# Fitting an antibody to a transposase surface of grease and charge

How does a binder cover an oily patch that has charged side chains running along it? Hydrophobic groups favor burial, but a charge that loses its water needs a partner in return. This is the problem posed by our target, a REP-associated tyrosine transposase from Methylococcaceae, possibly just one domain of it.

Target sequence: MTEYRQFYLPKAMWFFTVNLADRKNNHLLIDKIDVLRDAFRYVKQRKPFHIDAIVIMPDHLHAIWTLPSDDGDYSVRWNMLKGRFSRAI

The binder is an antibody Fv with a heavy chain (HC) and a light chain (LC), each numbered sequentially rather than by an antibody scheme.

Starting design: VH: EVQLLESGGGLVQPGGSLRLSCAASGFTLDEYGMAWVRQAPGKGLEWVSLLGEDSDRTYYADSVKGRFTISRDNSKNTLFLQMNRLRVEDTAVYFCVRSDVFLGHAFDLWGRGTLVTVSS VL: DIQMTQSPSTLSASVGDRVTMTCRASQTVSIFLAWYQQKPGKAPKLLIYQAYILQSGIPSRFSGSGSGTEFTLTISSLQPDDVATYYCQQAYSGYTFGLGTKVEIK

In silico complex, binder last:
């Protein structure tokens, strides 16, 4: 009984879908993929996390992250990422 | 200038060993998946091995599992393929390739290849 | 293992023709499908990734389509520089290449 609870210890794994505000004919993520890659690197260096999966589409992305158990703030990471990306484009 | 340069190919007898090297320049190779792809003379492409980004996870094609070892030295920005117990069917040009998770794991950067010939 | 079947094995067409080749996966690979061009004596070059996204620096006459198990590479107007062998590759589960389609000018 208690053993299966140990197998279900919370994983800090999160699924995200992130859309661009202007979706019509927007290829921004592909056009600026190098800027996007740099933004991810910037955030990972300062607030580590693991990218388990990512798919970059022209106007949105999907991602699965594993966050550290002692620092699971995905909102801060997305704010840093969006800010870095927006200032670089 | 972003590039990959393989070395260490040559002629070796069956049962022998070789170590291939791949020097990366213009980028830090531990931020990408890195792989080896081979092409036998006059044949198609065959994936051999992958070293995952952000981790020490390694993956091997069934045809080389247990005989080949992929590794890297981050201080030298260099990828390696240790090939043991070589067979005639391992004869191929071996390409070092970069895998980019942002491009759906596609191989967006290829070296020019190094020839490995396994023959008596 | 996911098997990748390319057809045709060889394709002959005239300069200016619309050329289409196909790649079929033995099970779904979603959109994790790439296309490569290889000329004799050279390394392959990435053309298309994620089934339909054109790699930077590749001419717009190349396009890709499909998802799941059926994929198509199209050259809208064949040029002499396009004579090559084209490989598809799935990256959904491991990595598997097709056997290639050789494109020739007749």

All structures and binding changes here are computed predictions, with no measurement to confirm them.

At the outset, HC F102 in CDR-H3 lies against target I33, R37, F40, I54 and I56, bridging helix and strand. HC D100 and D54 form salt bridges with target R37 and K44, while the LC covers target I30 and the strand from V55 to M57. Each candidate is built on, and compared with, the best design so far, called the parent.

## 1. HC V101->F / LC Y52->I

What comes of adding a ring in CDR-H3 while removing one from CDR-L2? Predicted binding stays about level. HC F101 extends the valine's contact with target I54 to I51 and A53, and HC F102 picks up target L36. Meanwhile, LC positions 52 and 31 both lose target M57. Gains and losses may cancel, and the starting design remains the parent.

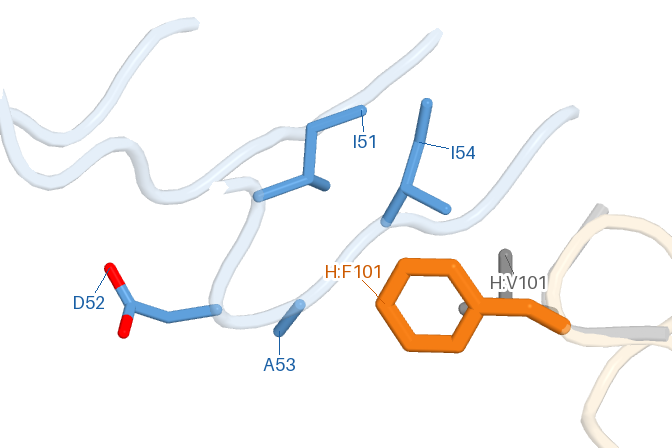
HC V101->F beside target I51, D52, A53 and I54, with the old side chain gray, the new one orange and target residues blue. Dashes in these pictures mark polar contacts in a single prediction; only those that persist from model to model count as bonds in the text.

## 2. HC L103->R

Does a positive charge suit this CDR-H3 position? The candidate is predicted to bind better. Leucine only grazes target I33, whereas arginine rests against it and forms a salt bridge with target D34. A long hydrocarbon stem with a charged tip plausibly suits this mixed surface, despite the like charge of target R37 nearby. HC E31 also gains contact with target R41, and HC F102 with target L36. This becomes the parent.

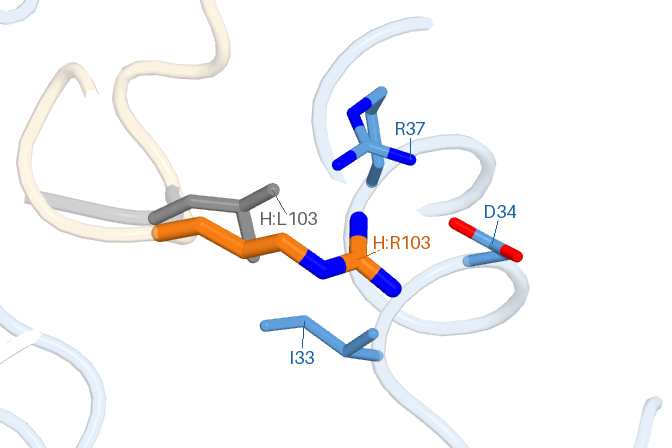
HC L103->R with target I33, D34 and R37.

## 3. HC Y32->R / LC Y49->D

Can charged residues stand in for two tyrosines? The pair is predicted to bind far worse. In the parent, HC Y32 of CDR-H1 leans on target R37 and hydrogen-bonds to it, while framework LC Y49 brushes target I30 and I33. The candidate yields no reliable bound structure, so explanations are tentative: arginine may repel R37, and aspartate may sit poorly beside isoleucines. Neither swap is kept.

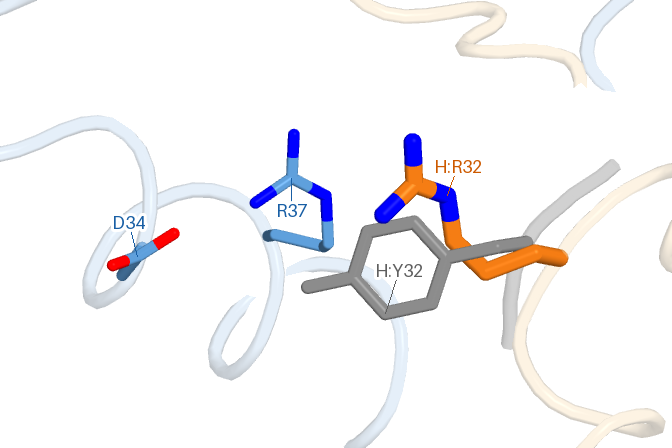
HC Y32->R with target D34 and R37.

## 4. HC D100->F / LC Q50->I

What if two polar contacts give way to hydrophobic side chains? Predicted binding falls sharply, and the model cannot place the antibody with confidence. The parent's HC D100 in CDR-H3 pairs with target R37, and LC Q50 in CDR-L2 hydrogen-bonds to the backbone of target I56. Neither replacement can offer that chemistry, though we cannot tell which loss matters more. The parent stands.

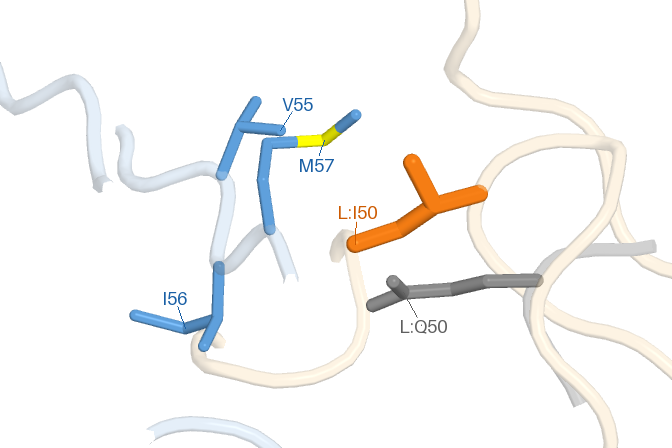
LC Q50->I with target V55, I56 and M57.

## 5. HC F102->I / LC Y52->S

How do smaller side chains fare in place of these rings? This candidate is predicted to bind much worse. HC I102 keeps target I33, R37, F40 and I56 but misses L36 and I54, and LC positions 52 and 31 let go of target M57. New hydrogen bonds from HC E31 and D54 to target Q45 and H50 do not compensate, nor does HC V101 reaching target I51. Thinner packing in both places is a likely cause, and both swaps are dropped.

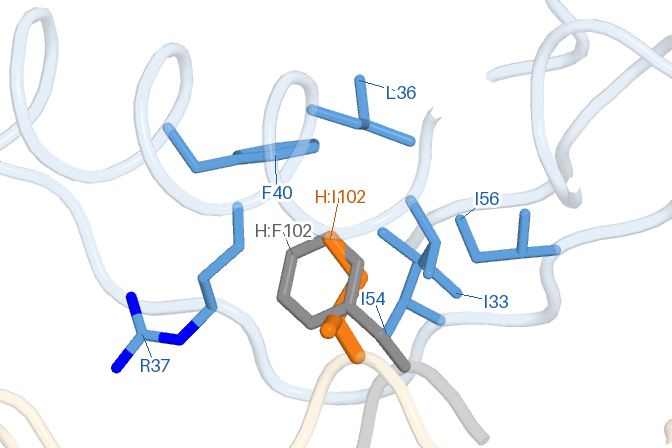
HC F102->I among target I33, L36, R37, F40, I54 and I56.

## 6. LC Y49->L / LC Y52->T

What happens when both swaps fall on LC tyrosines? The prediction is for far worse binding, with no trustworthy pose. In the parent, Y49 only skims target I30 and I33, and Y52 covers target M57. Those modest contacts do not readily explain so large a drop, especially as candidate 1 gives up Y52 with no net cost. The parent is unchanged.

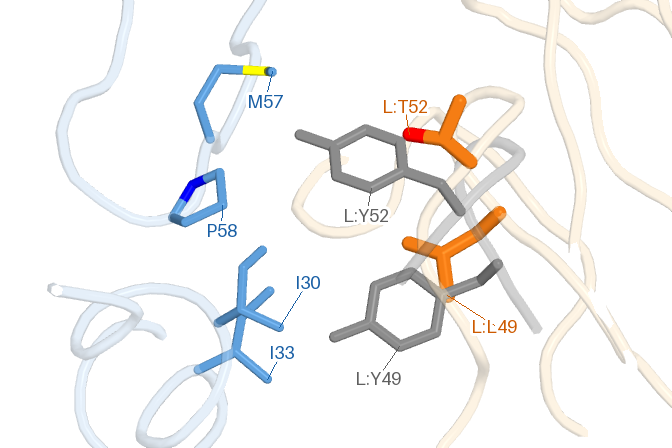
LC Y49->L / LC Y52->T with target I30, I33, M57 and P58.

## 7. HC E31->D

Does the length of this CDR-H1 acid matter? Binding is predicted to be much the same. Aspartate, like glutamate, lies against target R41 and forms a salt bridge with it, so the pairing apparently tolerates a shorter reach. The parent keeps E31.

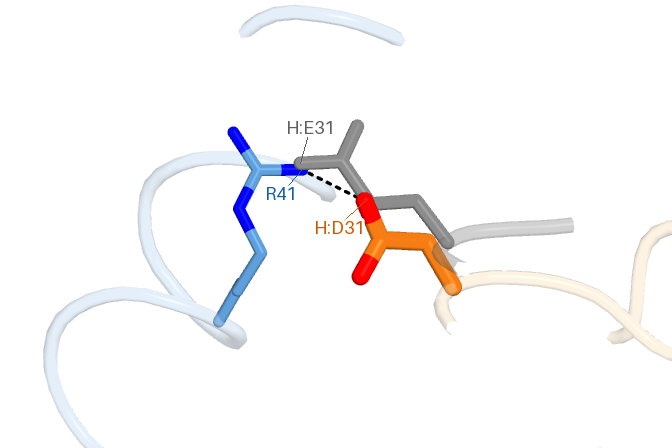
HC E31->D with target R41.

## 8. HC F102->M / LC Y49->F

What about a flexible chain at HC 102, together with a ring lacking its hydroxyl at LC 49? The model predicts no real change in binding. Methionine holds target I33, L36, R37 and I56 but loses F40 and I54, and the bridge from HC R103 to target D34 disappears. LC F49 settles against target I30, which the tyrosine only brushed, and may offset those losses. Neither swap carries forward.

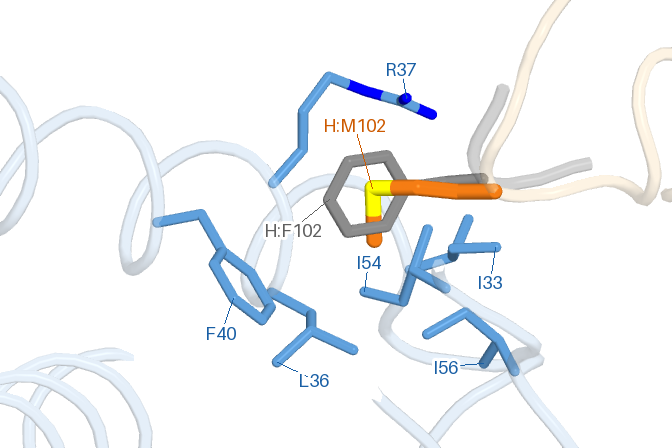
HC F102->M among target I33, L36, R37, F40, I54 and I56.

## 9. HC V101->L / LC A91->N

What does a slightly longer aliphatic residue in CDR-H3 do alongside an amide in CDR-L3? Together they are predicted to bind better. HC L101 touches target I51 as well as I54, covering more of the hydrophobic strand. LC 91 has no lasting target contact before or after. Leucine offers the visible explanation, but the asparagine could contribute indirectly. Both enter the new parent.

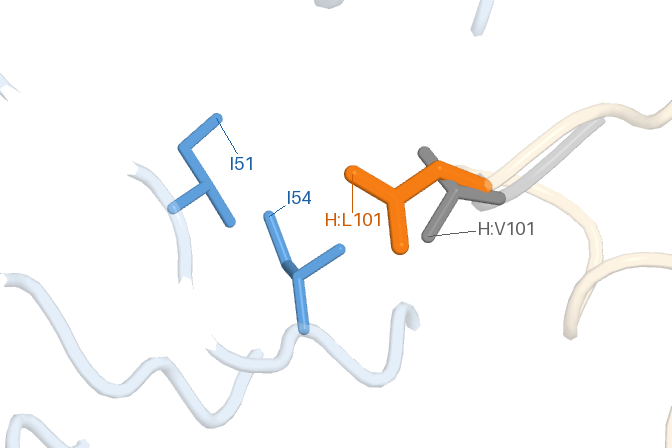
HC V101->L with target I51 and I54.

## 10. HC L29->F

Can a CDR-H1 residue with no steady hold on the target make a difference? Here predicted binding improves. Phenylalanine makes no steady contact either, and HC R103 even loses its salt bridge to target D34, so the contacts do not explain the gain. The ring might support the loop from within, but that is conjecture. F29 joins the parent.

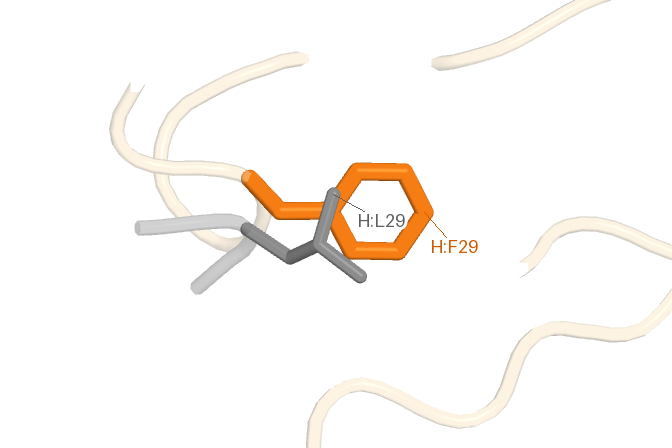
HC L29->F, with no target residue close enough to be drawn.

## 11. HC Y32->T

Can a small hydroxyl side chain do the tyrosine's job? It is predicted to bind worse. Threonine loses both the hydrogen bond and the packing against target R37, presumably for lack of reach and a flat ring. HC T28 now touches target R41 and HC R103 regains target D34, but these do not make up the difference. Y32 stays.

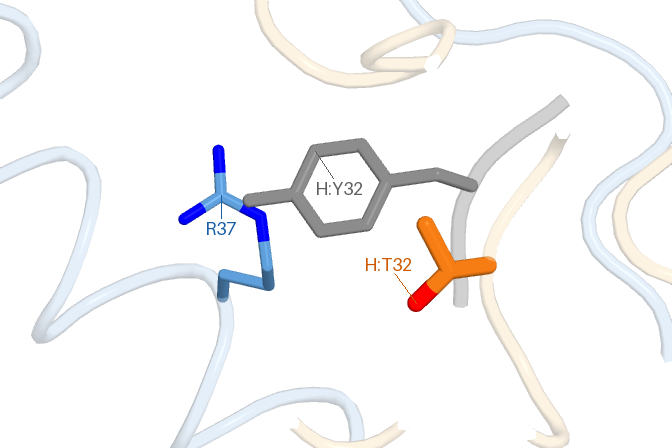
HC Y32->T with target R37.

## 12. HC L101->V / HC R103->I

How do beta-branched residues fare on either side of HC F102? Much worse binding is predicted. V101 retreats from target I51, keeping only I54, and I103 merely grazes target I33, where arginine lay against it. Reach seems to matter here, although the two effects cannot be separated. The parent retains L101 and R103.

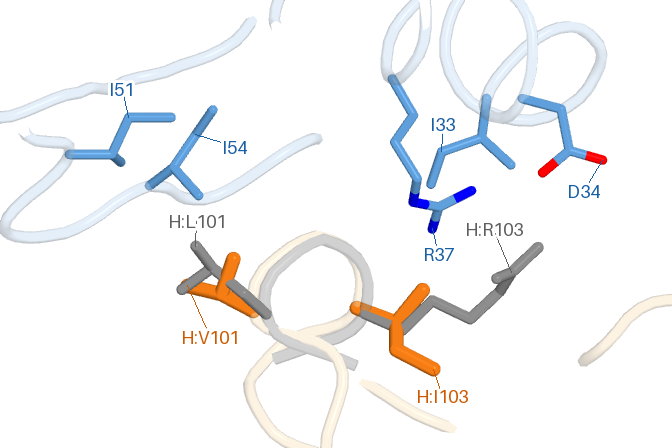
HC L101->V / HC R103->I with target I33, D34, R37, I51 and I54.

## 13. HC E31->Y

Is a ring a fair trade for an acid beside the target's arginines? The tyrosine variant is predicted to bind worse. It lies against target R37 and R41 but gives up the salt bridge to R41. Since aspartate served about as well as glutamate, negative charge appears to matter more than added surface. E31 remains.

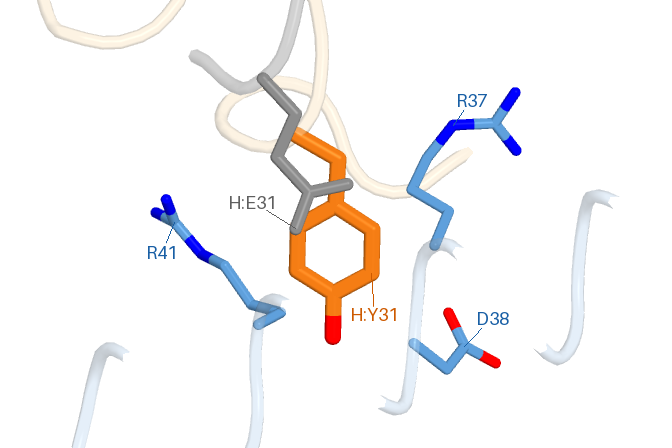
HC E31->Y with target R37, D38 and R41.

## 14. HC F102->M

What does methionine do here on its own? It is predicted to bind worse than the parent. It retains target I33, L36, R37, F40 and I56 but loses I54, as both earlier replacements did, suggesting that the ring spans the patch more fully. The level result of candidate 8 may reflect its LC swap or its different parent. F102 is kept.

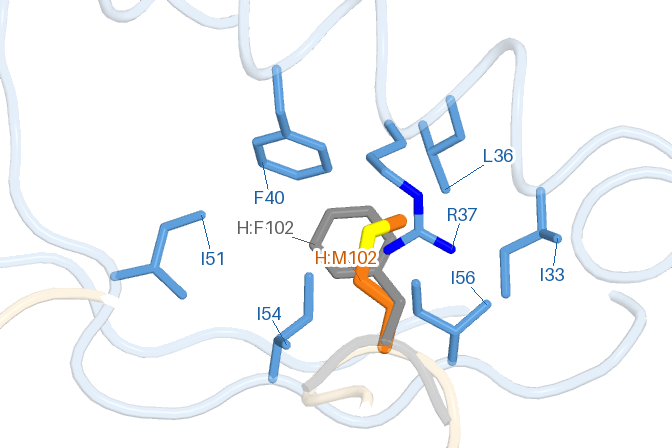
HC F102->M among target I33, L36, R37, F40, I51, I54 and I56.

## 15. LC F32->K

What follows when lysine replaces this CDR-L1 ring? Predicted binding hardly moves. Phenylalanine rests on target V55 and lysine makes no steady contact, so that piece of packing seems to contribute little. The parent stays as it is.

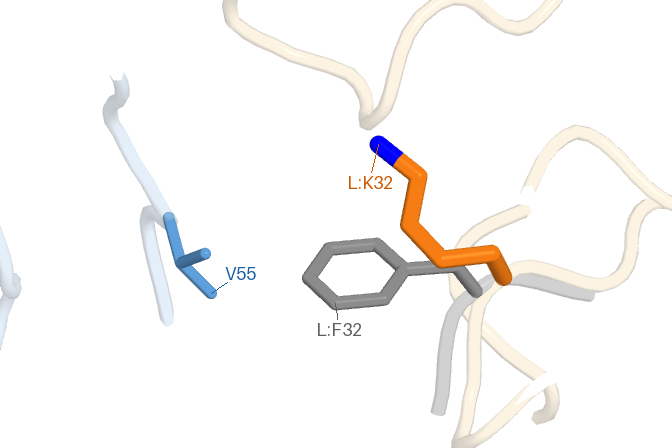
LC F32->K with target V55.

## What this target wants

The best design overall is candidate 10, carrying HC L29->F / HC V101->L / HC L103->R / LC A91->N. It has a confidently modelled interface and is predicted to bind far better than the starting design.

Final design: VH: EVQLLESGGGLVQPGGSLRLSCAASGFTFDEYGMAWVRQAPGKGLEWVSLLGEDSDRTYYADSVKGRFTISRDNSKNTLFLQMNRLRVEDTAVYFCVRSDLFRGHAFDLWGRGTLVTVSS VL: DIQMTQSPSTLSASVGDRVTMTCRASQTVSIFLAWYQQKPGKAPKLLIYQAYILQSGIPSRFSGSGSGTEFTLTISSLQPDDVATYYCQQNYSGYTFGLGTKVEIK

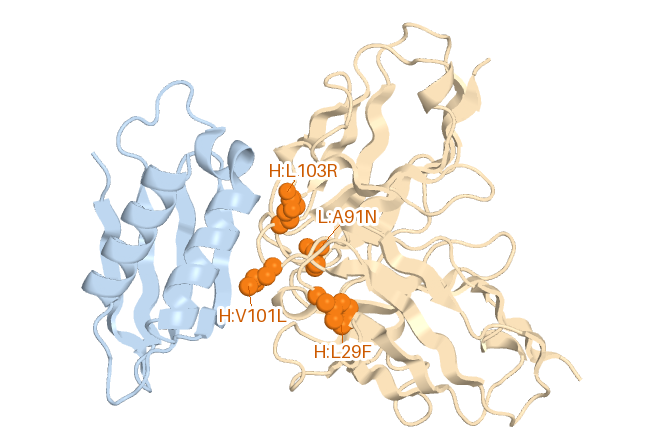
The whole final complex, with the target pale blue, the binder pale orange and side chains that differ from the start as orange spheres.

The predictions favor a hydrophobic core in CDR-H3: phenylalanine at HC 102 spanning target I33, L36, F40, I54 and I56, with leucine at HC 101 reaching target I51. At HC 103 they favor arginine lying along target I33, though its salt bridge to D34 is absent from the final model. For the target's arginines, they favor an acid at HC 31 facing R41 and tyrosine at HC 32 against R37.

HC D100 on target R37, LC Q50 on the target I56 backbone, and rings at LC 49 and 52 near target I30 and M57 also look worth keeping, though the evidence comes only from paired swaps. HC F29 is favored for reasons the contacts do not reveal, and LC 32 appears tolerant.

The predictions argue against shortening the CDR-H3 side chains that cover the patch, removing the ring at HC 102, or taking polar partners away from the target's arginines.